Engineer: The target is a bacterial DUF2947 family protein, possibly one domain of it: MMTSIHDRLTTIPMDDFALKWRFTDPKYDVLPADHLAQIQPLDDQSASAIWRFISDTDLHRDFPFKDHFFRSVESLSIGDSHGNEDEDARIRKWLYRCAIPFQQTVILSWQPTWAVITNWKLLVKYWTSFYYPISDDLTVVDESLDWSVLFFHEHEIYFGTNHPRKAT

The starting minibinder is: MEKEFKLSDYISEEAEKLFEKWDRGESDEEEEEKLREELVKAFKANRGNSEARNELMRILFIFYIR

The two are predicted to dock like this:
Amino acid sequence: MMTSIHDRLTTIPMDDFALKWRFTDPKYDVLPADHLAQIQPLDDQSASAIWRFISDTDLHRDFPFKDHFFRSVESLSIGDSHGNEDEDARIRKWLYRCAIPFQQTVILSWQPTWAVITNWKLLVKYWTSFYYPISDDLTVVDESLDWSVLFFHEHEIYFGTNHPRKAT
Amino acid sequence: MEKEFKLSDYISEEAEKLFEKWDRGESDEEEEEKLREELVKAFKANRGNSEARNELMRILFIFYIR
């Protein structure tokens, strides 16, 4: 069985992360210290390795999760919901319904230069801090590689999965 | 009986030797780049075979982050 992805990827302190302001600046959001400690930015080499993997597999190069990449693909249009509490909660609920375990370790990659390791719970809770719809493409994977989430700069979120959407 | 994934079914014998060398930590940079190209090719050729695709994708993931 593969060891923890923390053993294979090199992290840097949050203070050295270019996107630290998303989680620490009062103009945007200030996460509690115990949540901030669960977000571990990657160094340039590790972030590049993740991006090269995403790019070389054509995970979402021209069209998110190209035909037949995953068994199913679902999407949600964000519209102008970012910053509206009711709509932000609606999208948080949609992410929750992806049925990924809250403690699942996930890798977040902002192509091409930045990545962090965190858990699914924090991604769902703080999705508005990780993703700005007009500027970001954010890819989320885990070690299983059985699913992926793309937060796309065109105000859409895509969820691709090989898992059944309902137990049968 | 469950089918077992065999990398040798999807890459050339030459590429398989490169993979074994890489796995032992004995490959150099040129050998790793050639192996990378062969693994990516195998993955893309087998995208429509969901079981092989998933295993090839996992191998690629490990290859890139190791």
């Amino acid at each position: 069985m593969m060891t923890s992805i923390h053993d294979r990827l090199t992290t840097i302190p949050m203070d050295d992360f270019a996107l630290k302001w998303r989680f620490t600046d009062p103009k945007y959001d200030v996460l509690p210290a115990d949540h901030l400690a669960q977000i571990q930015p990657l160094d340039d080499q590790s972030a590049s390795a993740i991006w090269r993997f995403i790019s070389d597999t054509d995970l979402h190069r021209d069209f998110p999760f190209k035909d037949h990449f995953f068994r199913s693909v679902e999407s949600l249009s964000i519209g102008d919901s970012h910053g509206n509490e009711d709509e932000d909660a609606r999208i948080r609920k949609w992410l929750y319904r992806c049925a990924i375990p809250f403690q699942q370790t996930v890798i977040l990659s902002w192509q091409p230069t930045w990545a962090v390791i965190t858990n699914w719970k924090l991604l769902v809770k703080y999705w508005t801090s990780f993703y700005y719809p007009i500027s970001d493409d954010l890819t989320v994977v885990d070690e299983s590689l059985d699913w992926s989430v793309l937060f796309f700069h065109e105000h859409e979120i895509y969820f691709g999965t090989n898992h059944p959407r309902k137990a049968t | 009986m469950e089918k077992e994934f065999k990398l040798s079914d999807y890459i050339s014998e030459e590429a398989e030797k490169l993979f074994e060398k890489w796995d032992r930590g004995e490959s150099d940079e040129e050998e790793e780049e050639k192996l990378r190209e062969e693994l990516v090719k195998a993955f893309k050729a087998n995208r429509g075979n969901s079981e092989a695709r998933n295993e090839l994708m996992r191998i690629l993931f490990i290859f890139y982050i190791r």

Every structure and outcome here comes from a prediction, not a laboratory measurement.

The first round is R36N, in the binder's second helix. What is the consequence for binding?

Analyst: Predicted binding is greatly reduced. Arg36 forms a salt bridge with the target's Asp56, despite lying near its positively charged Arg52. Asparagine hydrogen-bonds to Arg52 instead, which apparently cannot replace the charge pairing. The starting sequence remains the working design.

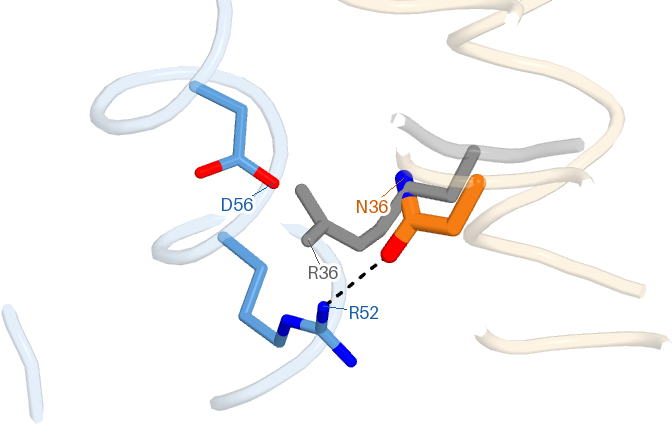
R36N beside target Arg52 and Asp56, with the old side chain gray, the new one orange and target residues blue. In every panel, a dashed line is a polar contact in that particular model; some don't hold up in repeat predictions, and the text doesn't count them.

Engineer: Does S50F, in the third helix, hurt or help?

Analyst: It helps predicted binding and joins the working design. Ser50 only grazes the target's Arg71, whereas phenylalanine rests against Phe70, Arg71 and Asn162, probably covering surface that serine is too small to reach. Binder Arg47 also gains a salt bridge with target Asp67.

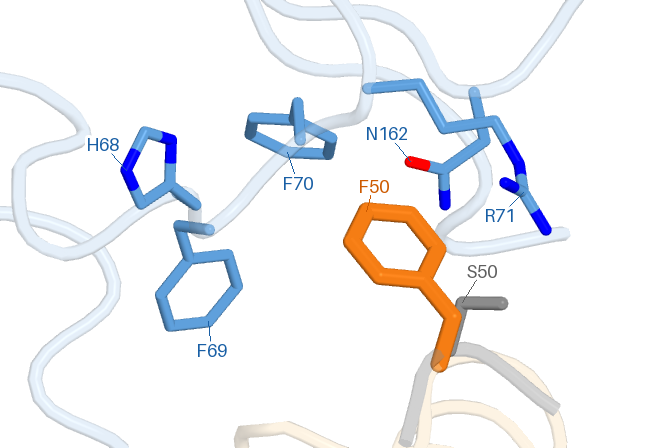
S50F with target Phe69, Phe70, Arg71 and Asn162.

Engineer: How does R36I stack up against the working design?

Analyst: It falls behind in the prediction, so Arg36 stays. Isoleucine hardly reaches the target's Arg52 or Asp56. Like asparagine, it removes the repulsion but also the salt bridge, suggesting that a long, positive side chain is worthwhile on balance.

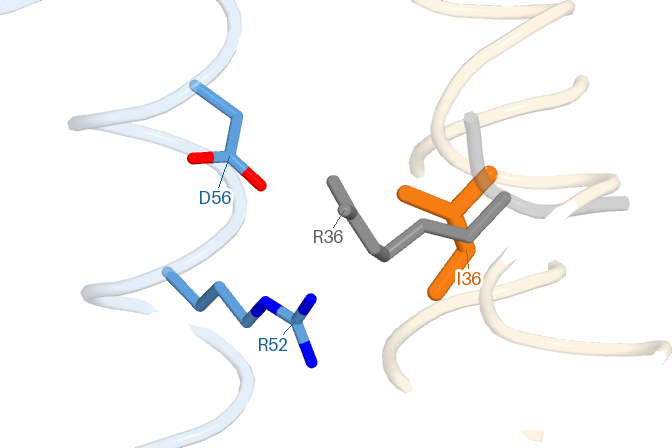
R36I with target Arg52 and Asp56.

Engineer: Does V40P, in the second helix, make a weaker or stronger partner?

Analyst: A weaker one, the model suggests, so it is dropped. Both side chains merely brush the target's Asp56, but the salt bridges from binder Arg36 to Asp56 and binder Lys44 to Asp58 disappear. Proline lacks the backbone hydrogen a helix needs and may distort this stretch.

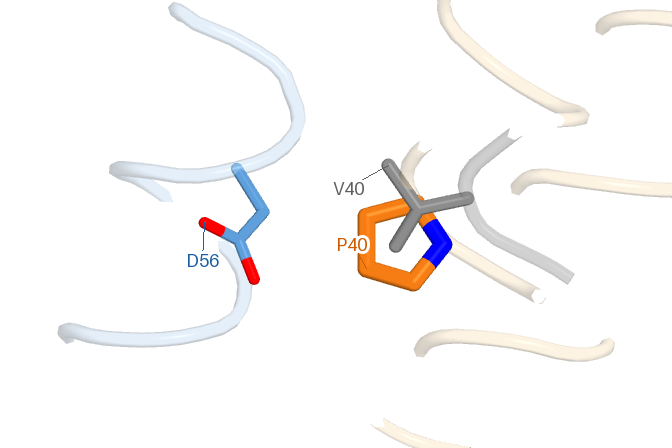
V40P with target Asp56.

Engineer: Is R47Y, in the loop before the third helix, worse at binding than the working design?

Analyst: No, it is predicted to be better, and it carries forward. Arginine's salt bridges with the target's Asp58 and Asp67 go. Tyrosine lies against Lys66, His68 and Phe69 and hydrogen-bonds to the backbone of Asp67 and Phe69, while binder Arg53 gains a bond to the His68 backbone. A ring with a polar tip seems to suit this target loop better than exposed charge pairs, which compete with water.

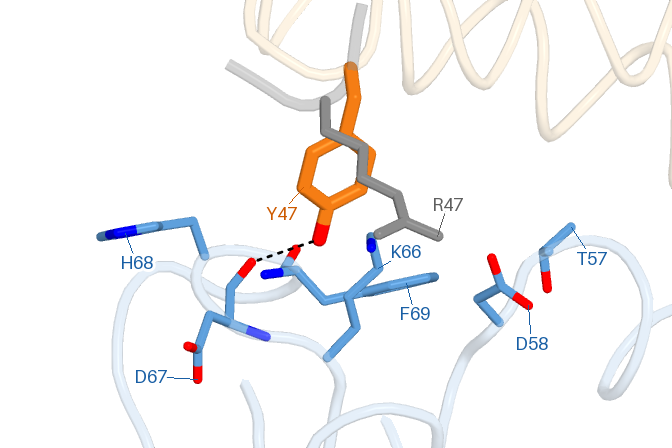
R47Y with target Asp58, Lys66, Asp67, His68 and Phe69.

Engineer: What does R66K, at the binder's tail end, do to binding?

Analyst: Predicted binding is essentially unaltered, and Arg66 stays. Either side chain makes only glancing contact with the target's Arg8, so there is little to gain or lose.

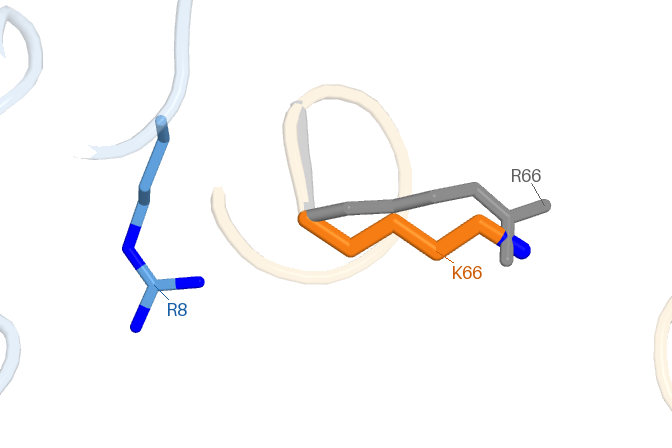
R66K with target Arg8.

Engineer: Does F61L, in the third helix, help or hurt?

Analyst: It hurts modelled binding badly and is discarded. Phe61 sits among the target's hydrophobic Phe53, Ile107 and Leu145. Leucine keeps Phe53 and Leu145 and picks up Ile5, but loses Ile107. It probably fills this pocket less completely than the ring.

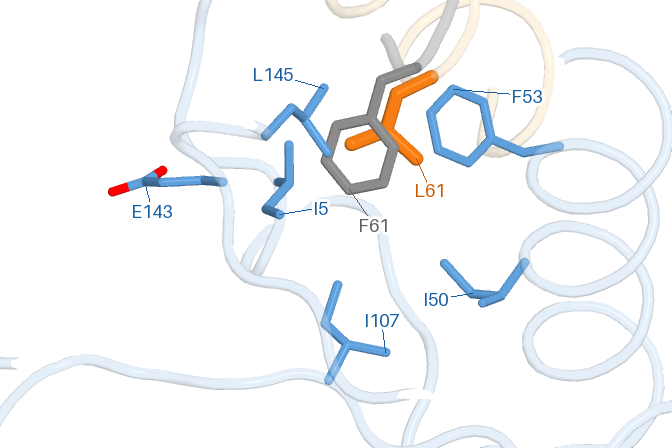
F61L with target Ile5, Phe53, Ile107 and Leu145.

Engineer: Where does Y64R, late in that helix, stand against the working design?

Analyst: Far behind in predicted binding, so Tyr64 stays. Tyrosine lies against the target's Arg52, Phe53 and Asp56 and hydrogen-bonds to Asp56. Arginine still touches Arg52 and Phe53 and forms a salt bridge with Asp56, but losing the ring and placing a positive charge beside Arg52 likely outweigh that.

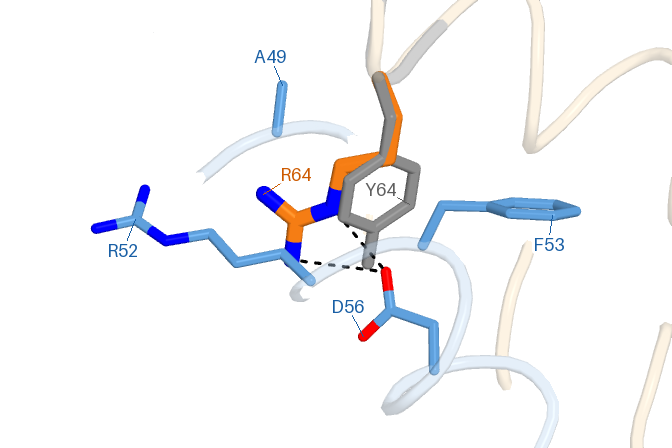
Y64R with target Arg52, Phe53 and Asp56.

Engineer: Is the binder weaker or stronger with I65V, at the end of that helix?

Analyst: Much weaker, the model indicates, and Ile65 stays. Valine still meets the target's Arg8 and Leu9, but the binder shifts, and its Tyr47 and Arg53 lose backbone hydrogen bonds to the target loop around His68. Isoleucine's extra carbon may help seat the whole helix.

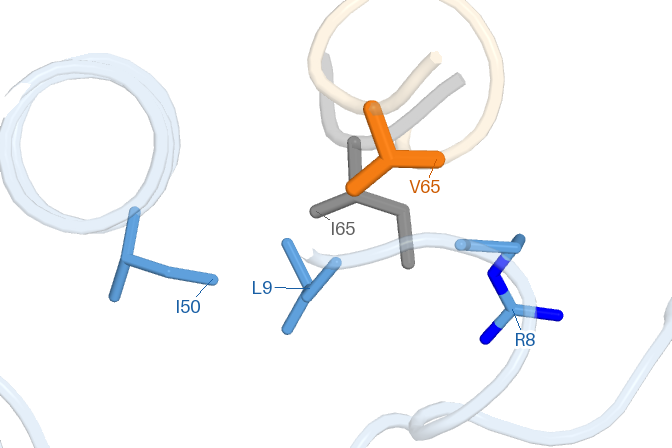
I65V with target Arg8, Leu9 and Ile50.

Engineer: Does F50S bind worse than the working design?

Analyst: Yes, far worse in the prediction, so Phe50 stays. Restoring serine gives up the packing against the target's Arg71 and Asn162 and leaves no consistent contact. The ring evidently still matters with Tyr47 in the binder.

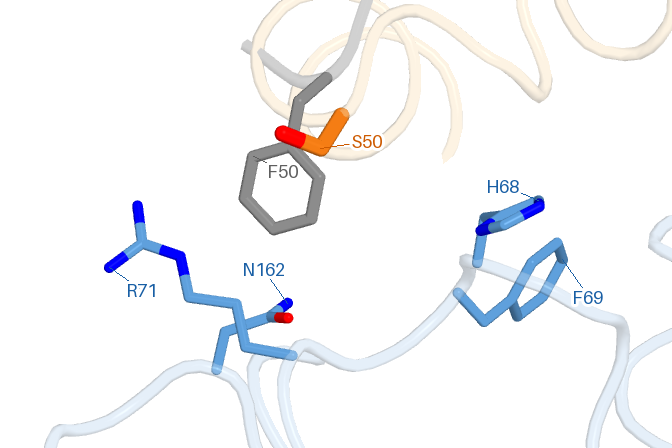
F50S with target Phe69, Arg71 and Asn162.

Engineer: What is the effect of L60N, in the third helix?

Analyst: Predicted binding is reduced, and Leu60 is retained. Both residues touch the target's Phe53, but a polar amide is probably a poorer neighbor for that ring. The salt bridge from binder Arg36 to target Asp56 is also lost.

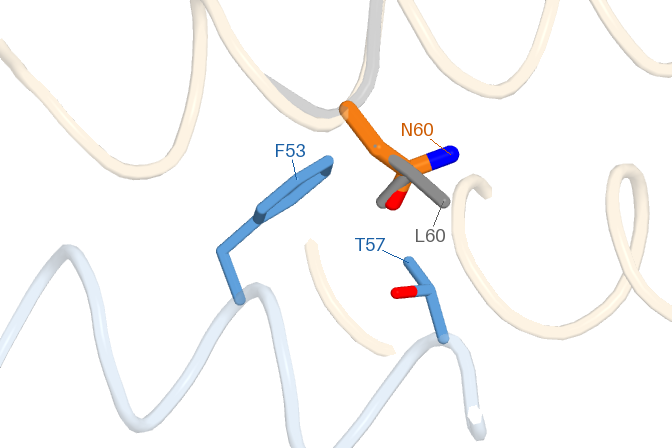
L60N with target Phe53 and Thr57.

Engineer: Does F43I, in the second helix, hurt or help?

Analyst: It hurts computed binding, so Phe43 stays. The ring rests on the target's Thr57, which isoleucine scarcely reaches. Binder Tyr47 also trades its bonds to the Asp67 and Phe69 backbone for bonds to Thr57 and Asp58. Phe43 may therefore help hold that tyrosine in place.

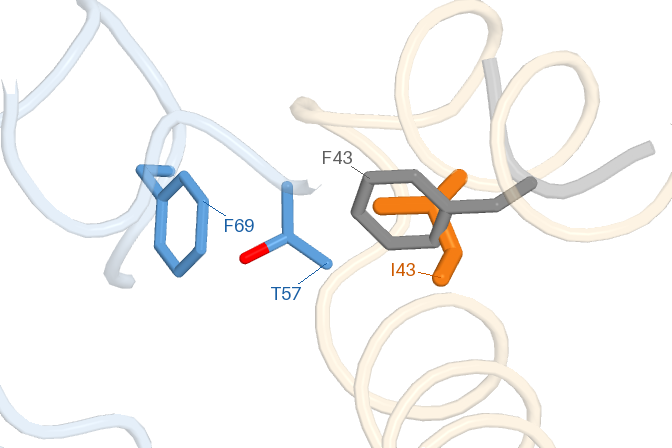
F43I with target Thr57 and Phe69.

Engineer: How does Y64F compare with the working design?

Analyst: It is predicted to trail by a wide margin and is set aside. Phenylalanine keeps the packing against the target's Arg52, Phe53 and Asp56, but has no hydroxyl to hydrogen-bond with Asp56. Together with Y64R, this suggests the site needs both a ring and a neutral hydrogen-bond donor.

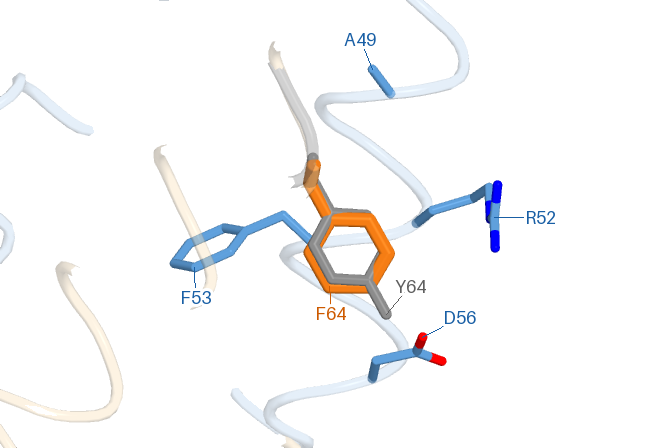
Y64F with target Arg52, Phe53 and Asp56.

Engineer: Does R66Q make a weaker or stronger partner?

Analyst: Neither, according to the model, so the working design is unchanged. Glutamine skims the target's Arg8 just as arginine does, and charge at this terminal position seems unimportant.

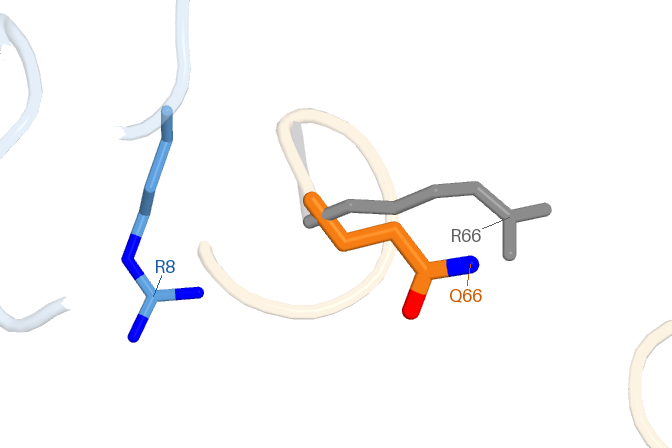
R66Q with target Arg8.

Engineer: Is I65K a worse binder than the working design?

Analyst: Yes, it is predicted to be much worse, and it is dropped. Lysine gives up isoleucine's packing on the target's Arg8 and Leu9 for a salt bridge with Glu143. The binder shifts, its Arg53 and Arg58 losing hydrogen bonds to the His68 and Ser144 backbone. As with valine, changing this side chain appears to unsettle distant contacts.

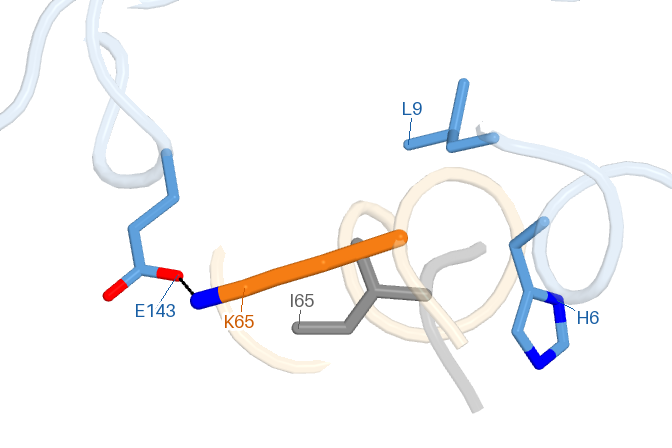
I65K with target His6, Leu9 and Glu143, the old binder overlaid on the new pose.

Engineer: What happens to binding with L60V?

Analyst: Predicted binding drops sharply, so Leu60 stays. Valine still touches the target's Phe53, and the contacts alone do not explain so large a loss. It is shorter and less comfortable in a helix than leucine, drawbacks that asparagine shares.

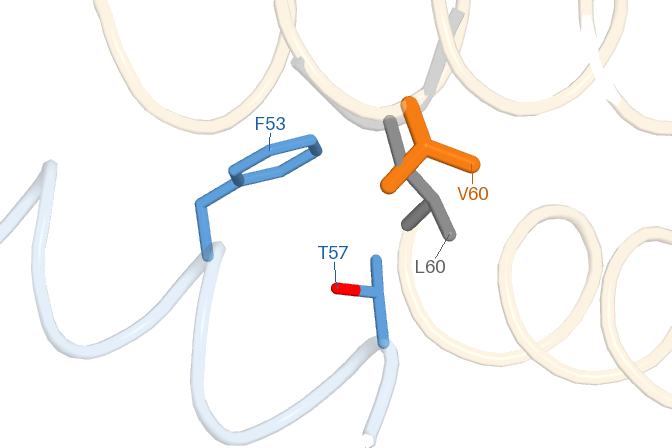
L60V with target Phe53 and Thr57.

Engineer: Does M57L, in the middle of the third helix, help or hurt?

Analyst: It helps predicted binding and enters the working design. Leucine keeps methionine's contacts with the target's Phe53, Phe69 and Leu145 and adds Thr57, although binder Arg53 stops packing against Phe69. The branched, less flexible side chain may fit this largely hydrophobic patch more snugly.

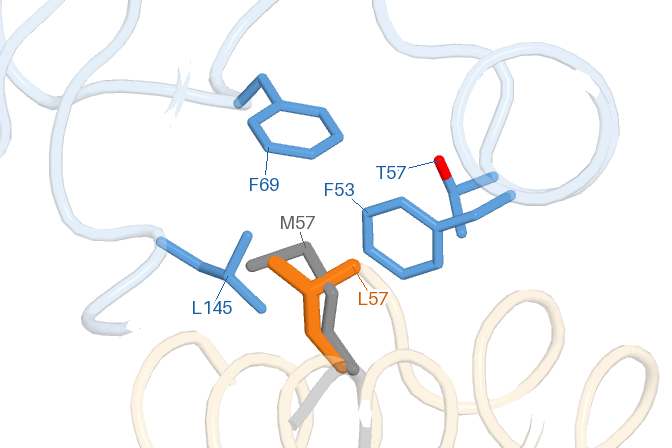
M57L with target Phe53, Thr57, Phe69 and Leu145.

Engineer: How does V40N measure up to the working design?

Analyst: Roughly level in the prediction, and Val40 stays. Valine just brushes the target's Asp56, and asparagine brushes Asp56 and Thr57. Binder Lys44 loses its salt bridge with Asp58 at no evident cost, so proline's earlier penalty probably involved more than that pairing.

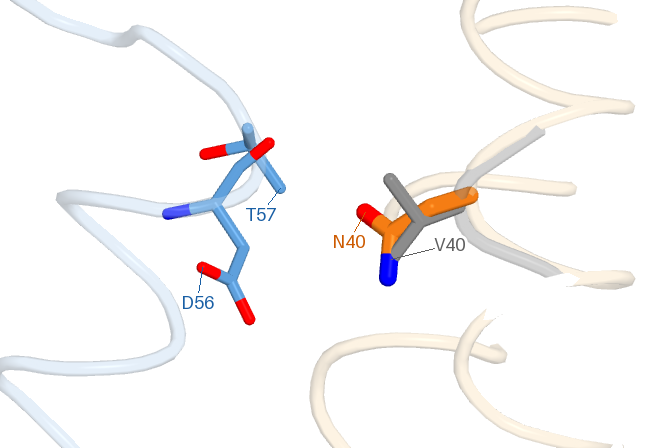
V40N with target Asp56 and Thr57.

Engineer: Is the binder weaker or stronger with R53K, in the third helix?

Analyst: Apparently neither in the model, so Arg53 stays. Arginine hydrogen-bonds to the backbone of the target's His68 and Phe69. Lysine keeps the Phe69 bond, and binder Phe50 regains contact with Phe70. Either long, positive donor seems adequate.

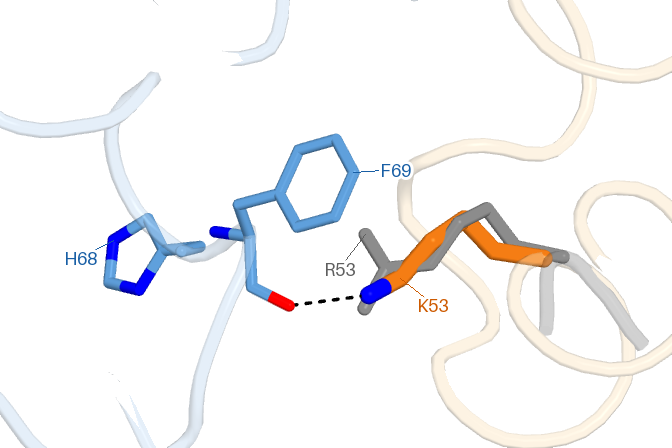
R53K with target His68 and Phe69.

Engineer: Which design is best overall?

Analyst: The one carrying S50F, R47Y and M57L. It is predicted to bind far better than the start, with a confidently modelled interface. Its sequence is: MEKEFKLSDYISEEAEKLFEKWDRGESDEEEEEKLREELVKAFKANYGNFEARNELLRILFIFYIR

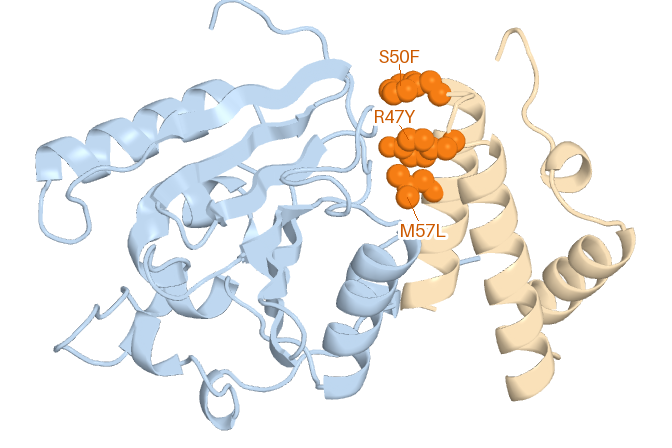
The final complex, with the target pale blue, the binder pale orange and side chains that differ from the start as orange spheres.

Engineer: What does this target want from a binder?

Analyst: The predictions favor a well-fitted hydrophobic face on the third helix. Binder Leu57, Leu60 and Phe61 gather around the target's Phe53, with Phe61 also reaching Ile107 and Leu145, while Ile65 rests on Arg8 and Leu9. Binder position 64 wants tyrosine, whose ring packs while its hydroxyl bonds to target Asp56.

Aromatic side chains are favored at the other end too: binder Phe43 on target Thr57, Phe50 on Arg71 and Asn162, and Tyr47 along the loop from Lys66 to Phe69, bonding to its backbone. Binder position 53 accepts arginine or lysine. Arginine is the best residue tried at 36, although its salt bridge is absent from the final model. Binder Arg58 pairs with target Asp146, but its importance is untested. Position 66 tolerates lysine or glutamine, and position 40 tolerates asparagine.

The predictions argue against proline at 40, smaller side chains at 43, 50, 60, 61 or 65, removing the hydroxyl at 64, and trading the fitted residues at 64 or 65 for positive ones, even when a new salt bridge forms.